# Substitutions in a minibinder against a Solobacterium DUF3781 protein

The target is a DUF3781 domain-containing protein from Solobacterium, possibly a single domain of the full protein.

Target sequence: MNTTPEGLIRIKESLNSDIEDVVEYCKNKIRDKNCKISREGKNWICITDDIKIIVNACGYTIIAAKKLQKQ

Starting minibinder, 77 residues: MKAKDFAKELRERAKNLPEKHREAAEILADYVENTPIPNESDGEIKMSSLAAFQELFPDAEDDLKSDIKNLIFDIAS

Modelled complex:
């Protein structure tokens, strides 16, 4: 699982610029027991308890991650 | 890696799990092997397997979920 330079910037801006290893952070969130995974077009949508992660299916590439604002 | 190769690895690694968890992994392997996947890349197979597990075992216990998810993520890592 990878991300792009653009994805790295986008994810840090959306989540927290202090994350050192964005890919590992997102992998751990997807591994979480409560992560729900669905397919939307060319992307896998991963909904955790606190973030949404978008993975492009072709390249196994994280293209976005953002905080869930529902409380 | 092809879906049938991934399914074979699932079954092989499942031999090290308790019988209940092994049976769940074998059901998942049969599903993955028999379900068309557009491009058989590692990422597509892994994410499809994770999604299929959730559909097949929506009420799975936490330790079973952990075993199966770790199995899927660890194959061809």
């Amino acid at each position: 699982m990878n991300t792009t330079p653009e994805g790295l910037i986008r994810i840090k801006e959306s989540l927290n610029s202090d994350i050192e290893d964005v890919v590992e952070y997102c992998k751990n969130k997807i591994r979480d027991k409560n992560c729900k995974i669905s397919r939307e077009g060319k992307n896998w949508i991963c909904i955790t308890d606190d973030i949404k992660i978008i993975v492009n299916a072709c390249g196994y590439t994280i293209i976005a991650a953002k905080k869930l604002q529902k409380q | 890696m092809k879906a049938k190769d991934f399914a074979k690895e699932l079954r092989e690694r499942a031999k090290n799990l308790p019988e209940k968890h092994r049976e769940a992994a074998e059901i998942l392997a049969d599903y993955v092997e028999n379900t068309p996947i557009p491009n058989e890349s590692d990422g597509e197979i892994k994410m499809s397997s994770l999604a299929a597990f959730q559909e097949l075992f929506p009420d799975a216990e936490d330790d079973l979920k952990s075993d199966i998810k770790n199995l899927i993520f660890d194959i061809a890592s």

The site on the target includes helix residues Lys27, Ile30 and Arg31, strand residues Lys36, Ile37, Trp44, Cys46, Val55 and Tyr60, and loop residues Met1, Asp32, Lys33 and Cys35. The binder faces it with helices 3 and 4.

All structures and binding changes here are computational predictions, not observations. Each variant is made from the incumbent, the best binder so far, and compared with it.

## M47F + F73V

Binder Met47, in helix 3, rests against target Ile37, Trp44 and Tyr60, while Phe73, in helix 4, meets target Ile30 and Arg31. The pair is predicted to stabilize the complex and is carried forward. Phe47 keeps methionine's partners and adds target Ile30, Cys46 and Val55, and Val73 lies against target Lys27 and Arg31. The ring may fill the hydrophobic pocket better, though this variant does not separate the substitutions.

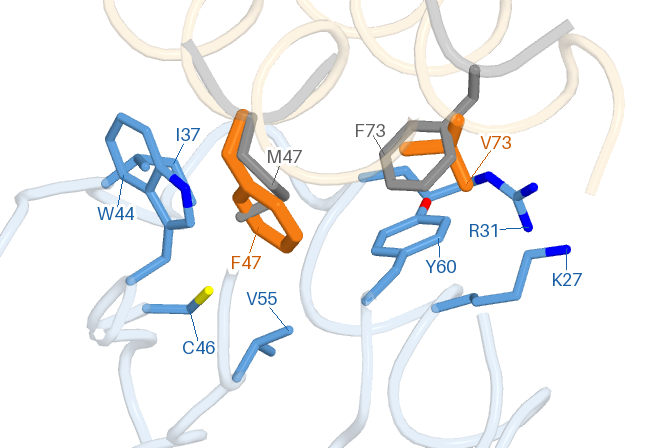
M47F + F73V, with old side chains gray, new ones orange, and target residues including Lys27, Arg31, Trp44 and Tyr60 blue. Each close-up shows one of several predicted models, with close polar atoms joined by dashes; the text counts only contacts that most of the models share.

## E44P

Binder Glu44, in helix 3, forms a salt bridge with target Arg39 and touches target Ala57. The modelled interaction gets much weaker. The variant cannot be placed reliably, plausibly because proline removes both the charge and a backbone hydrogen-bond donor.

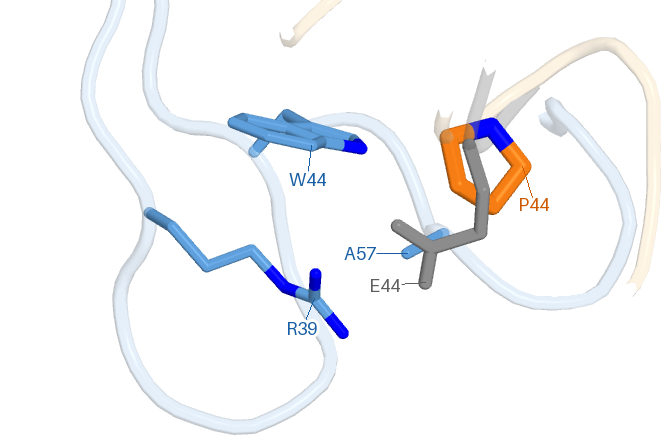
E44P with target Arg39, Trp44 and Ala57.

## L50H

Binder Leu50, in helix 3, sits against target Ile37. Histidine is predicted to be damaging. Its binding geometry is uncertain, but a polar ring probably suits the isoleucine less well than leucine does.

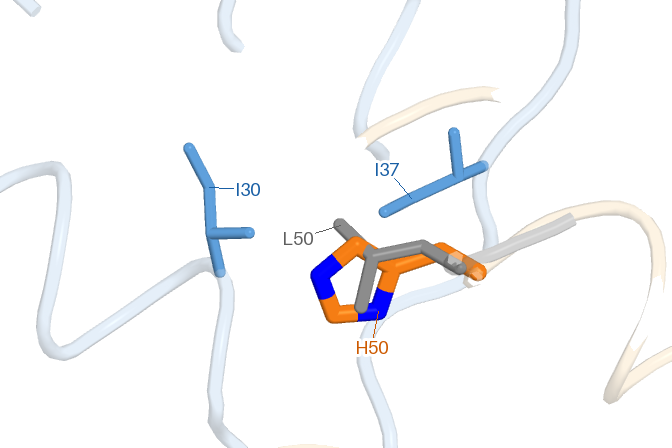
L50H beside target Ile30 and Ile37.

## F47V + L50F + K65L

Binder Phe47 occupies the pocket, Leu50 touches target Ile37, and Lys65, in helix 4, touches target Lys33. Together the substitutions are predicted to destabilize the complex greatly. No dependable pose emerges. Valine may underfill the pocket, but any of the three could contribute.

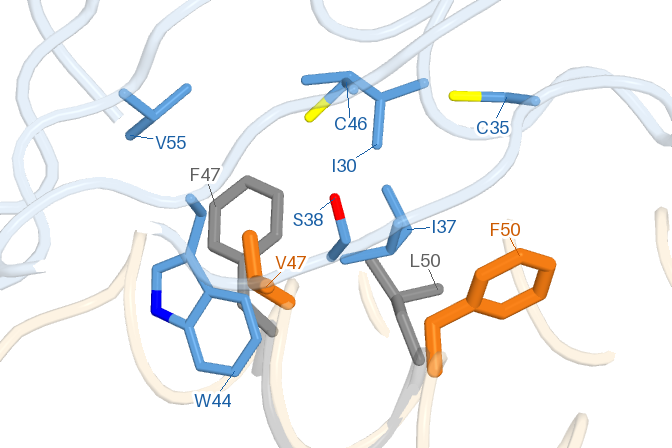
F47V + L50F laid onto the earlier design's pose, near target Ile30, Ile37, Trp44 and Val55.

## G43V + S77F

Binder Gly43, in helix 3, grazes target Trp44 and Tyr60, and the terminal Ser77 grazes target Met1 and Tyr60. The modelled interaction weakens. Both replacements add bulk and might crowd the interface, but with no reliable placement the cause stays open.

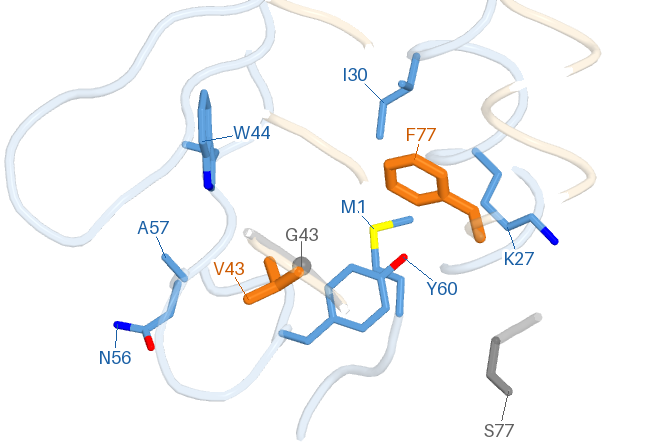
G43V + S77F with target Met1, Lys27, Trp44 and Tyr60.

## K46M

Binder Lys46, in helix 3, lies against target Tyr60. Methionine is predicted to be highly advantageous, and this variant becomes the incumbent.

Met46 itself only brushes target Met1. However, binder Glu44 trades its salt bridge to target Arg39 for packing and a hydrogen bond with target Tyr60, while binder Phe47 gains target Met1 and loses Ile37. The benefit seems indirect: removing a charge beside the pocket may let helix 3 settle more favorably.

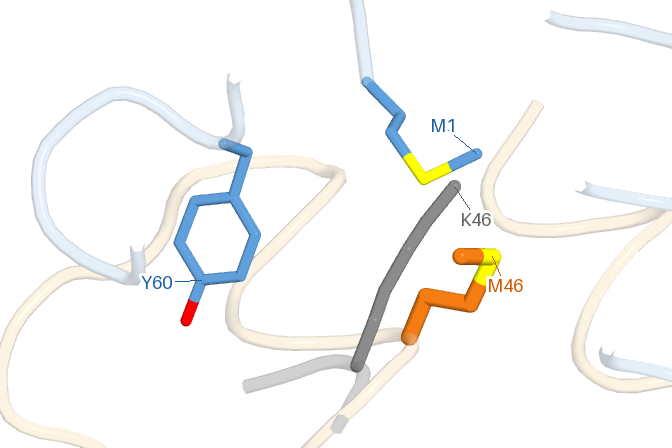
K46M with target Met1 and Tyr60.

## F47M + S77W

Binder Phe47 now contacts target Met1, Ile30, Trp44, Cys46, Val55 and Tyr60, and binder Ser77 hydrogen-bonds to target Lys27. This pair is predicted to destabilize the complex. Met47 gains target Ile37 but loses Ile30, Cys46 and Val55. Trp77 spreads over target Met1, Val23, Lys27, Ile30 and Ile62, with a backbone hydrogen bond to Met1. That added surface apparently cannot repay the poorer pocket fit.

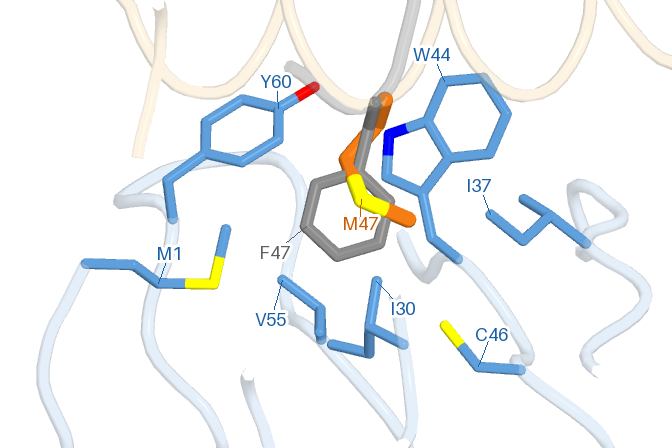
F47M among target Met1, Ile30, Trp44, Cys46 and Val55.

## F47M

The pocket residue, binder Phe47, now changes alone. The modelled interaction becomes far weaker. Met47 reaches target Ile30, Ile37, Trp44 and Tyr60 but misses Met1, Cys46 and Val55, suggesting that a flexible chain cannot replace the broad ring. The milder loss in the previous variant implies that Trp77 helps, at least alongside Met47.

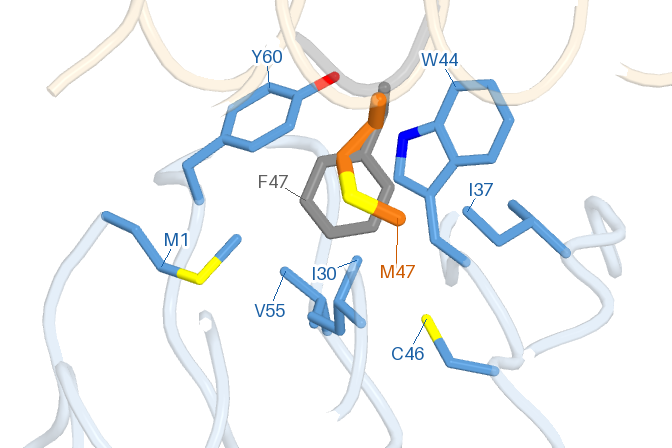
F47M with target Ile37, Trp44, Cys46, Val55 and Tyr60.

## K69Y

Binder Lys69, in helix 4, runs along target Arg31 and hydrogen-bonds to the backbone of target Asp32 and Cys35. Tyrosine is predicted to be severely damaging. It touches target Arg31, Asp32 and Lys33 but makes neither hydrogen bond. Lysine's ammonium group probably satisfies the loop's carbonyls in a way that ring packing cannot.

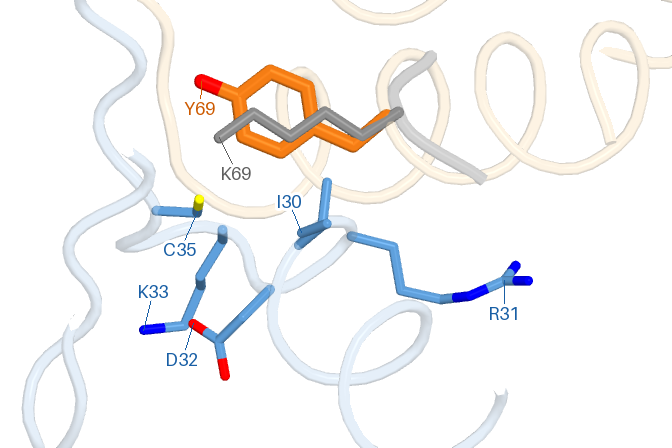
K69Y with target Arg31, Asp32, Lys33 and Cys35.

## S48Y + E61S

Binder Ser48, in helix 3, skims target Trp44, while binder loop residue Glu61 has no lasting target contact. The combination is predicted to be damaging. Tyr48 still only skims the tryptophan, and Ser61 finds no partner. Binder Lys65 comes near target Lys36, so charge repulsion may contribute.

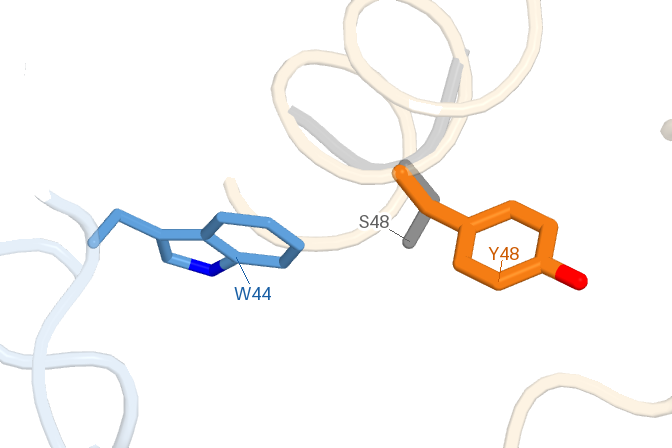
S48Y beside target Trp44.

## S48M + K65Q

Binder Ser48 lies at the edge of target Trp44, and binder Lys65 both touches target Lys33 and hydrogen-bonds to its backbone. The modelled interaction gets weaker. Met48 makes fuller contact with the tryptophan, while Gln65 stays against Lys33 without the hydrogen bond. That loss may outweigh the extra packing, although neither substitution is isolated.

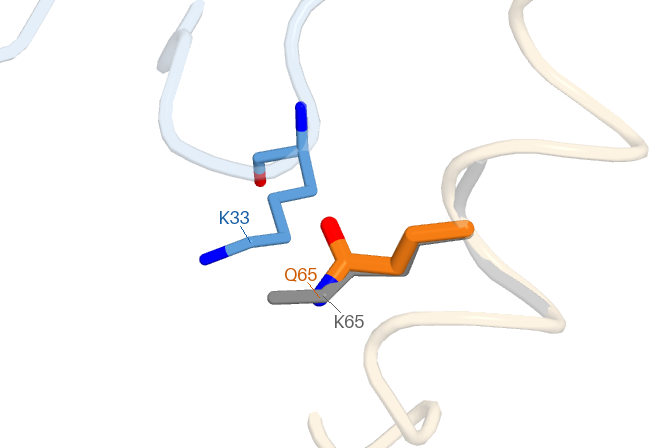
K65Q beside target Lys33.

## K69Q

Binder Lys69 links the backbone of target Asp32 and Cys35. Glutamine is predicted to destabilize the complex. It hydrogen-bonds to the backbone of target Arg31 and Asp32 but no longer to Cys35. A shorter, neutral donor seems to do part of lysine's job, which fits a smaller penalty than tyrosine's.

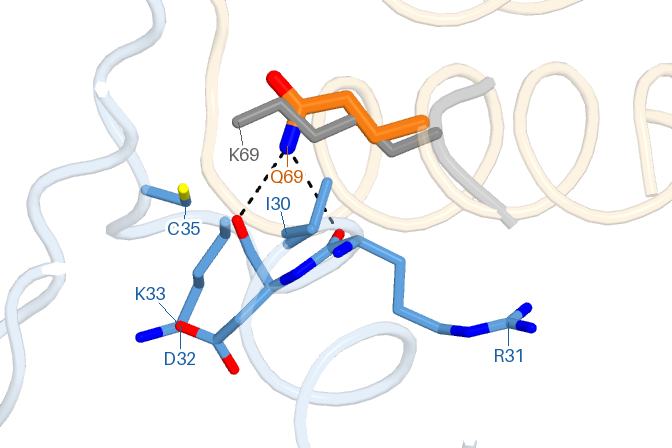
K69Q with target Arg31, Asp32 and Cys35.

## E26F + F47M

Binder Glu26, in helix 2, makes no persistent target contact, whereas Phe47 fills the pocket. A large destabilization is predicted. Phe26 gains no partner, Met47 touches only target Ile37, Trp44 and Tyr60, and binder Glu44 loses its hold on Tyr60. Given its effect alone, F47M could account for the result.

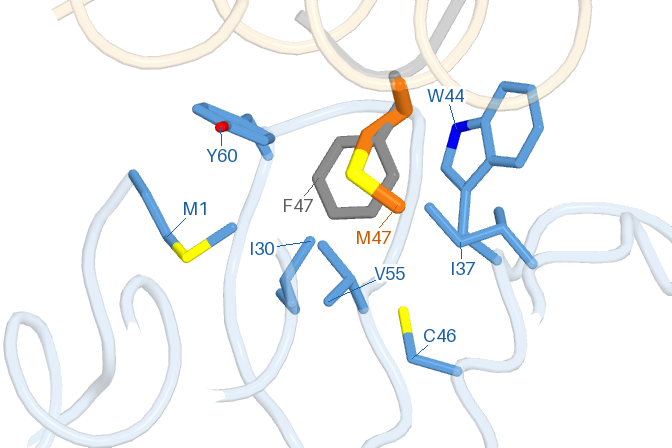
F47M among target Ile30, Ile37, Trp44 and Tyr60.

## E26F + E44P + E61S

Of these binder glutamates, only Glu44 engages the target, through packing and a hydrogen bond with Tyr60. The modelled interaction weakens sharply. Pro44 merely brushes target Ala57, and the other two positions stay out of contact. Losing the grip on Tyr60 is a plausible cause.

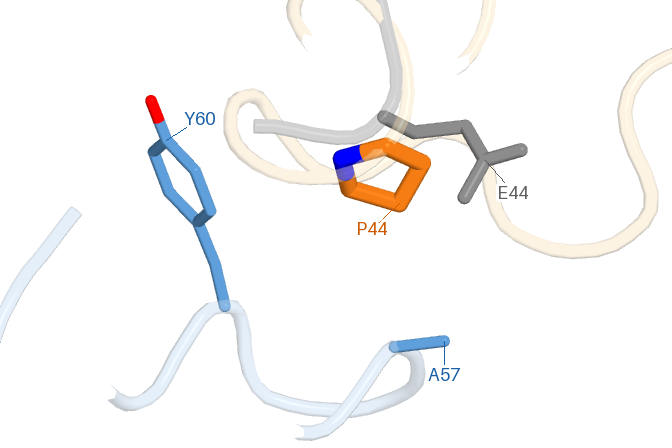
E44P with target Ala57 and Tyr60.

## E26F + Y31K + E44P

Binder Glu26 and Tyr31, both in helix 2, lack stable target contacts, while binder Glu44 holds target Tyr60. The set is predicted to be damaging. Pro44 stays against Tyr60 without the hydrogen bond, and Phe26 and Lys31 remain off the interface. The penalty is smaller than in the previous variant, perhaps because that packing survives, or because Y31K takes the place of E61S.

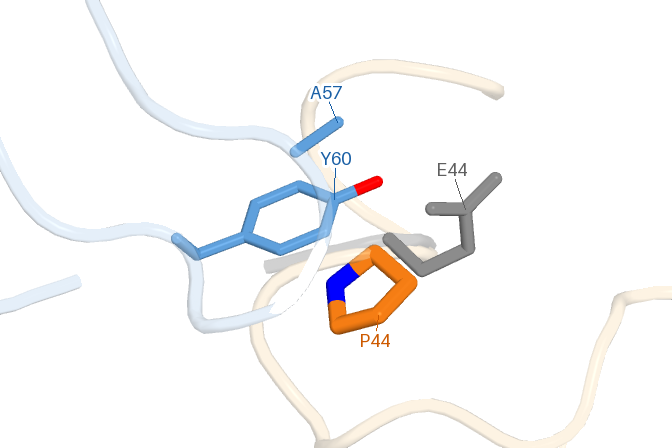
E44P near target Ala57 and Tyr60.

## S41D + F47M + A76L

Binder loop residue Ser41 lightly touches target Tyr60, binder Phe47 sits in the pocket, and Ala76, in helix 4, has no regular partner. The variant is predicted to destabilize the complex strongly. Neither Asp41 nor Leu76 engages the target. Met47 again misses target Cys46 and Val55, which is probably the main cost.

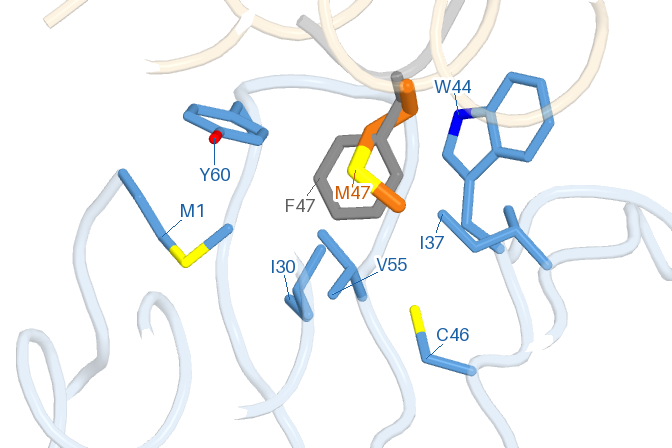
F47M with target Ile30, Trp44, Cys46 and Val55.

## E19P + Y31K + A51D

Binder Glu19 and Tyr31, in helix 2, have no sustained target contact, and Ala51, in helix 3, rests on target Ile37 and Trp44. The modelled interaction gets stronger, and all three substitutions join the incumbent. Asp51 keeps only the Trp44 contact, while Pro19 and Lys31 stay off the interface. The contacts do not explain the gain, which might arise within the binder's own fold.

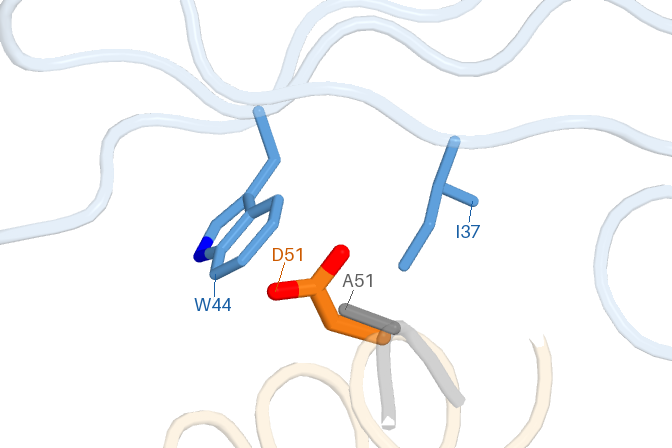
A51D with target Ile37 and Trp44.

## E44P

In this incumbent, binder Glu44 leans on target Tyr60 without a hydrogen bond. Proline is predicted to be very damaging. The binder has no trustworthy placement. Since there is no salt bridge or hydrogen bond to the target to lose here, disturbance of helix 3 is a likely contributor.

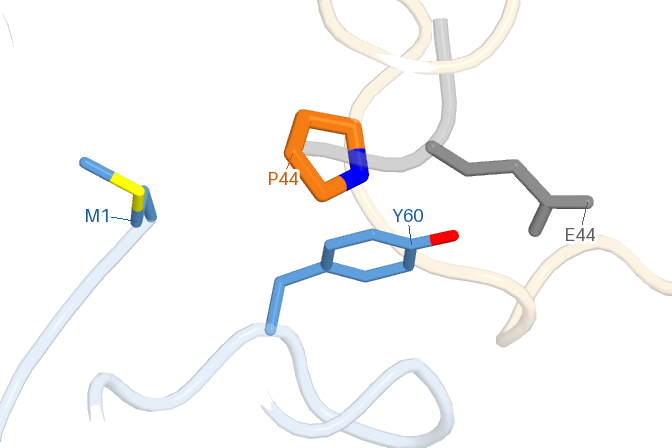
E44P laid onto the earlier design's pose, with target Met1 and Tyr60.

## The resulting design

The best design carries E19P + Y31K + K46M + M47F + A51D + F73V. Its interface is modelled with confidence, and its predicted interaction is far stronger than that of the starting binder.

Final sequence: MKAKDFAKELRERAKNLPPKHREAAEILADKVENTPIPNESDGEIMFSSLDAFQELFPDAEDDLKSDIKNLIVDIAS

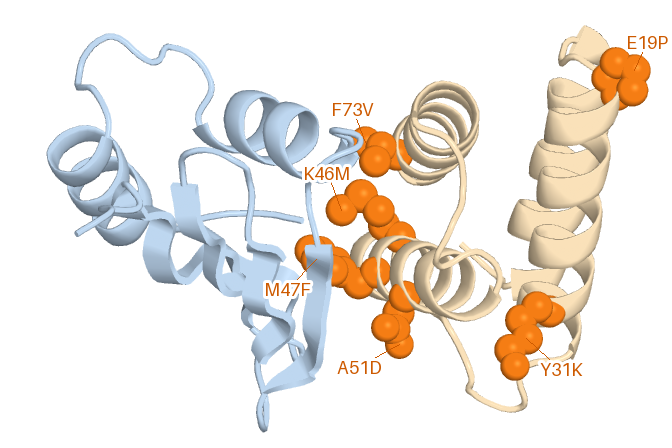
The final complex, with the target pale blue, the binder pale orange, and side chains that differ from the start as orange spheres.

## What the predictions favor

On binder helix 3, the predictions favor phenylalanine at 47, reaching target Cys46 and Val55 in the pocket lined by Trp44 and Tyr60. Around it they prefer methionine to lysine at 46, leucine to histidine at 50, and glutamate at 44 against target Tyr60. Binder Gln54, never varied, hydrogen-bonds to the backbone of target Ile37.

On helix 4, they favor long, positively charged donors for the target's loop backbone: Lys69 for target Asp32 and Cys35 and, less certainly, Lys65 for target Lys33. In the final model, binder Val73 lies against target Lys27 and Arg31. Binder Asn70 and Asp74 add a hydrogen bond and a salt bridge to that arginine, and binder Ser77 hydrogen-bonds to Lys27.

The predictions argue against proline at 44, a slimmer side chain at 47, and trading the backbone hydrogen bonds of Lys69 for aromatic bulk.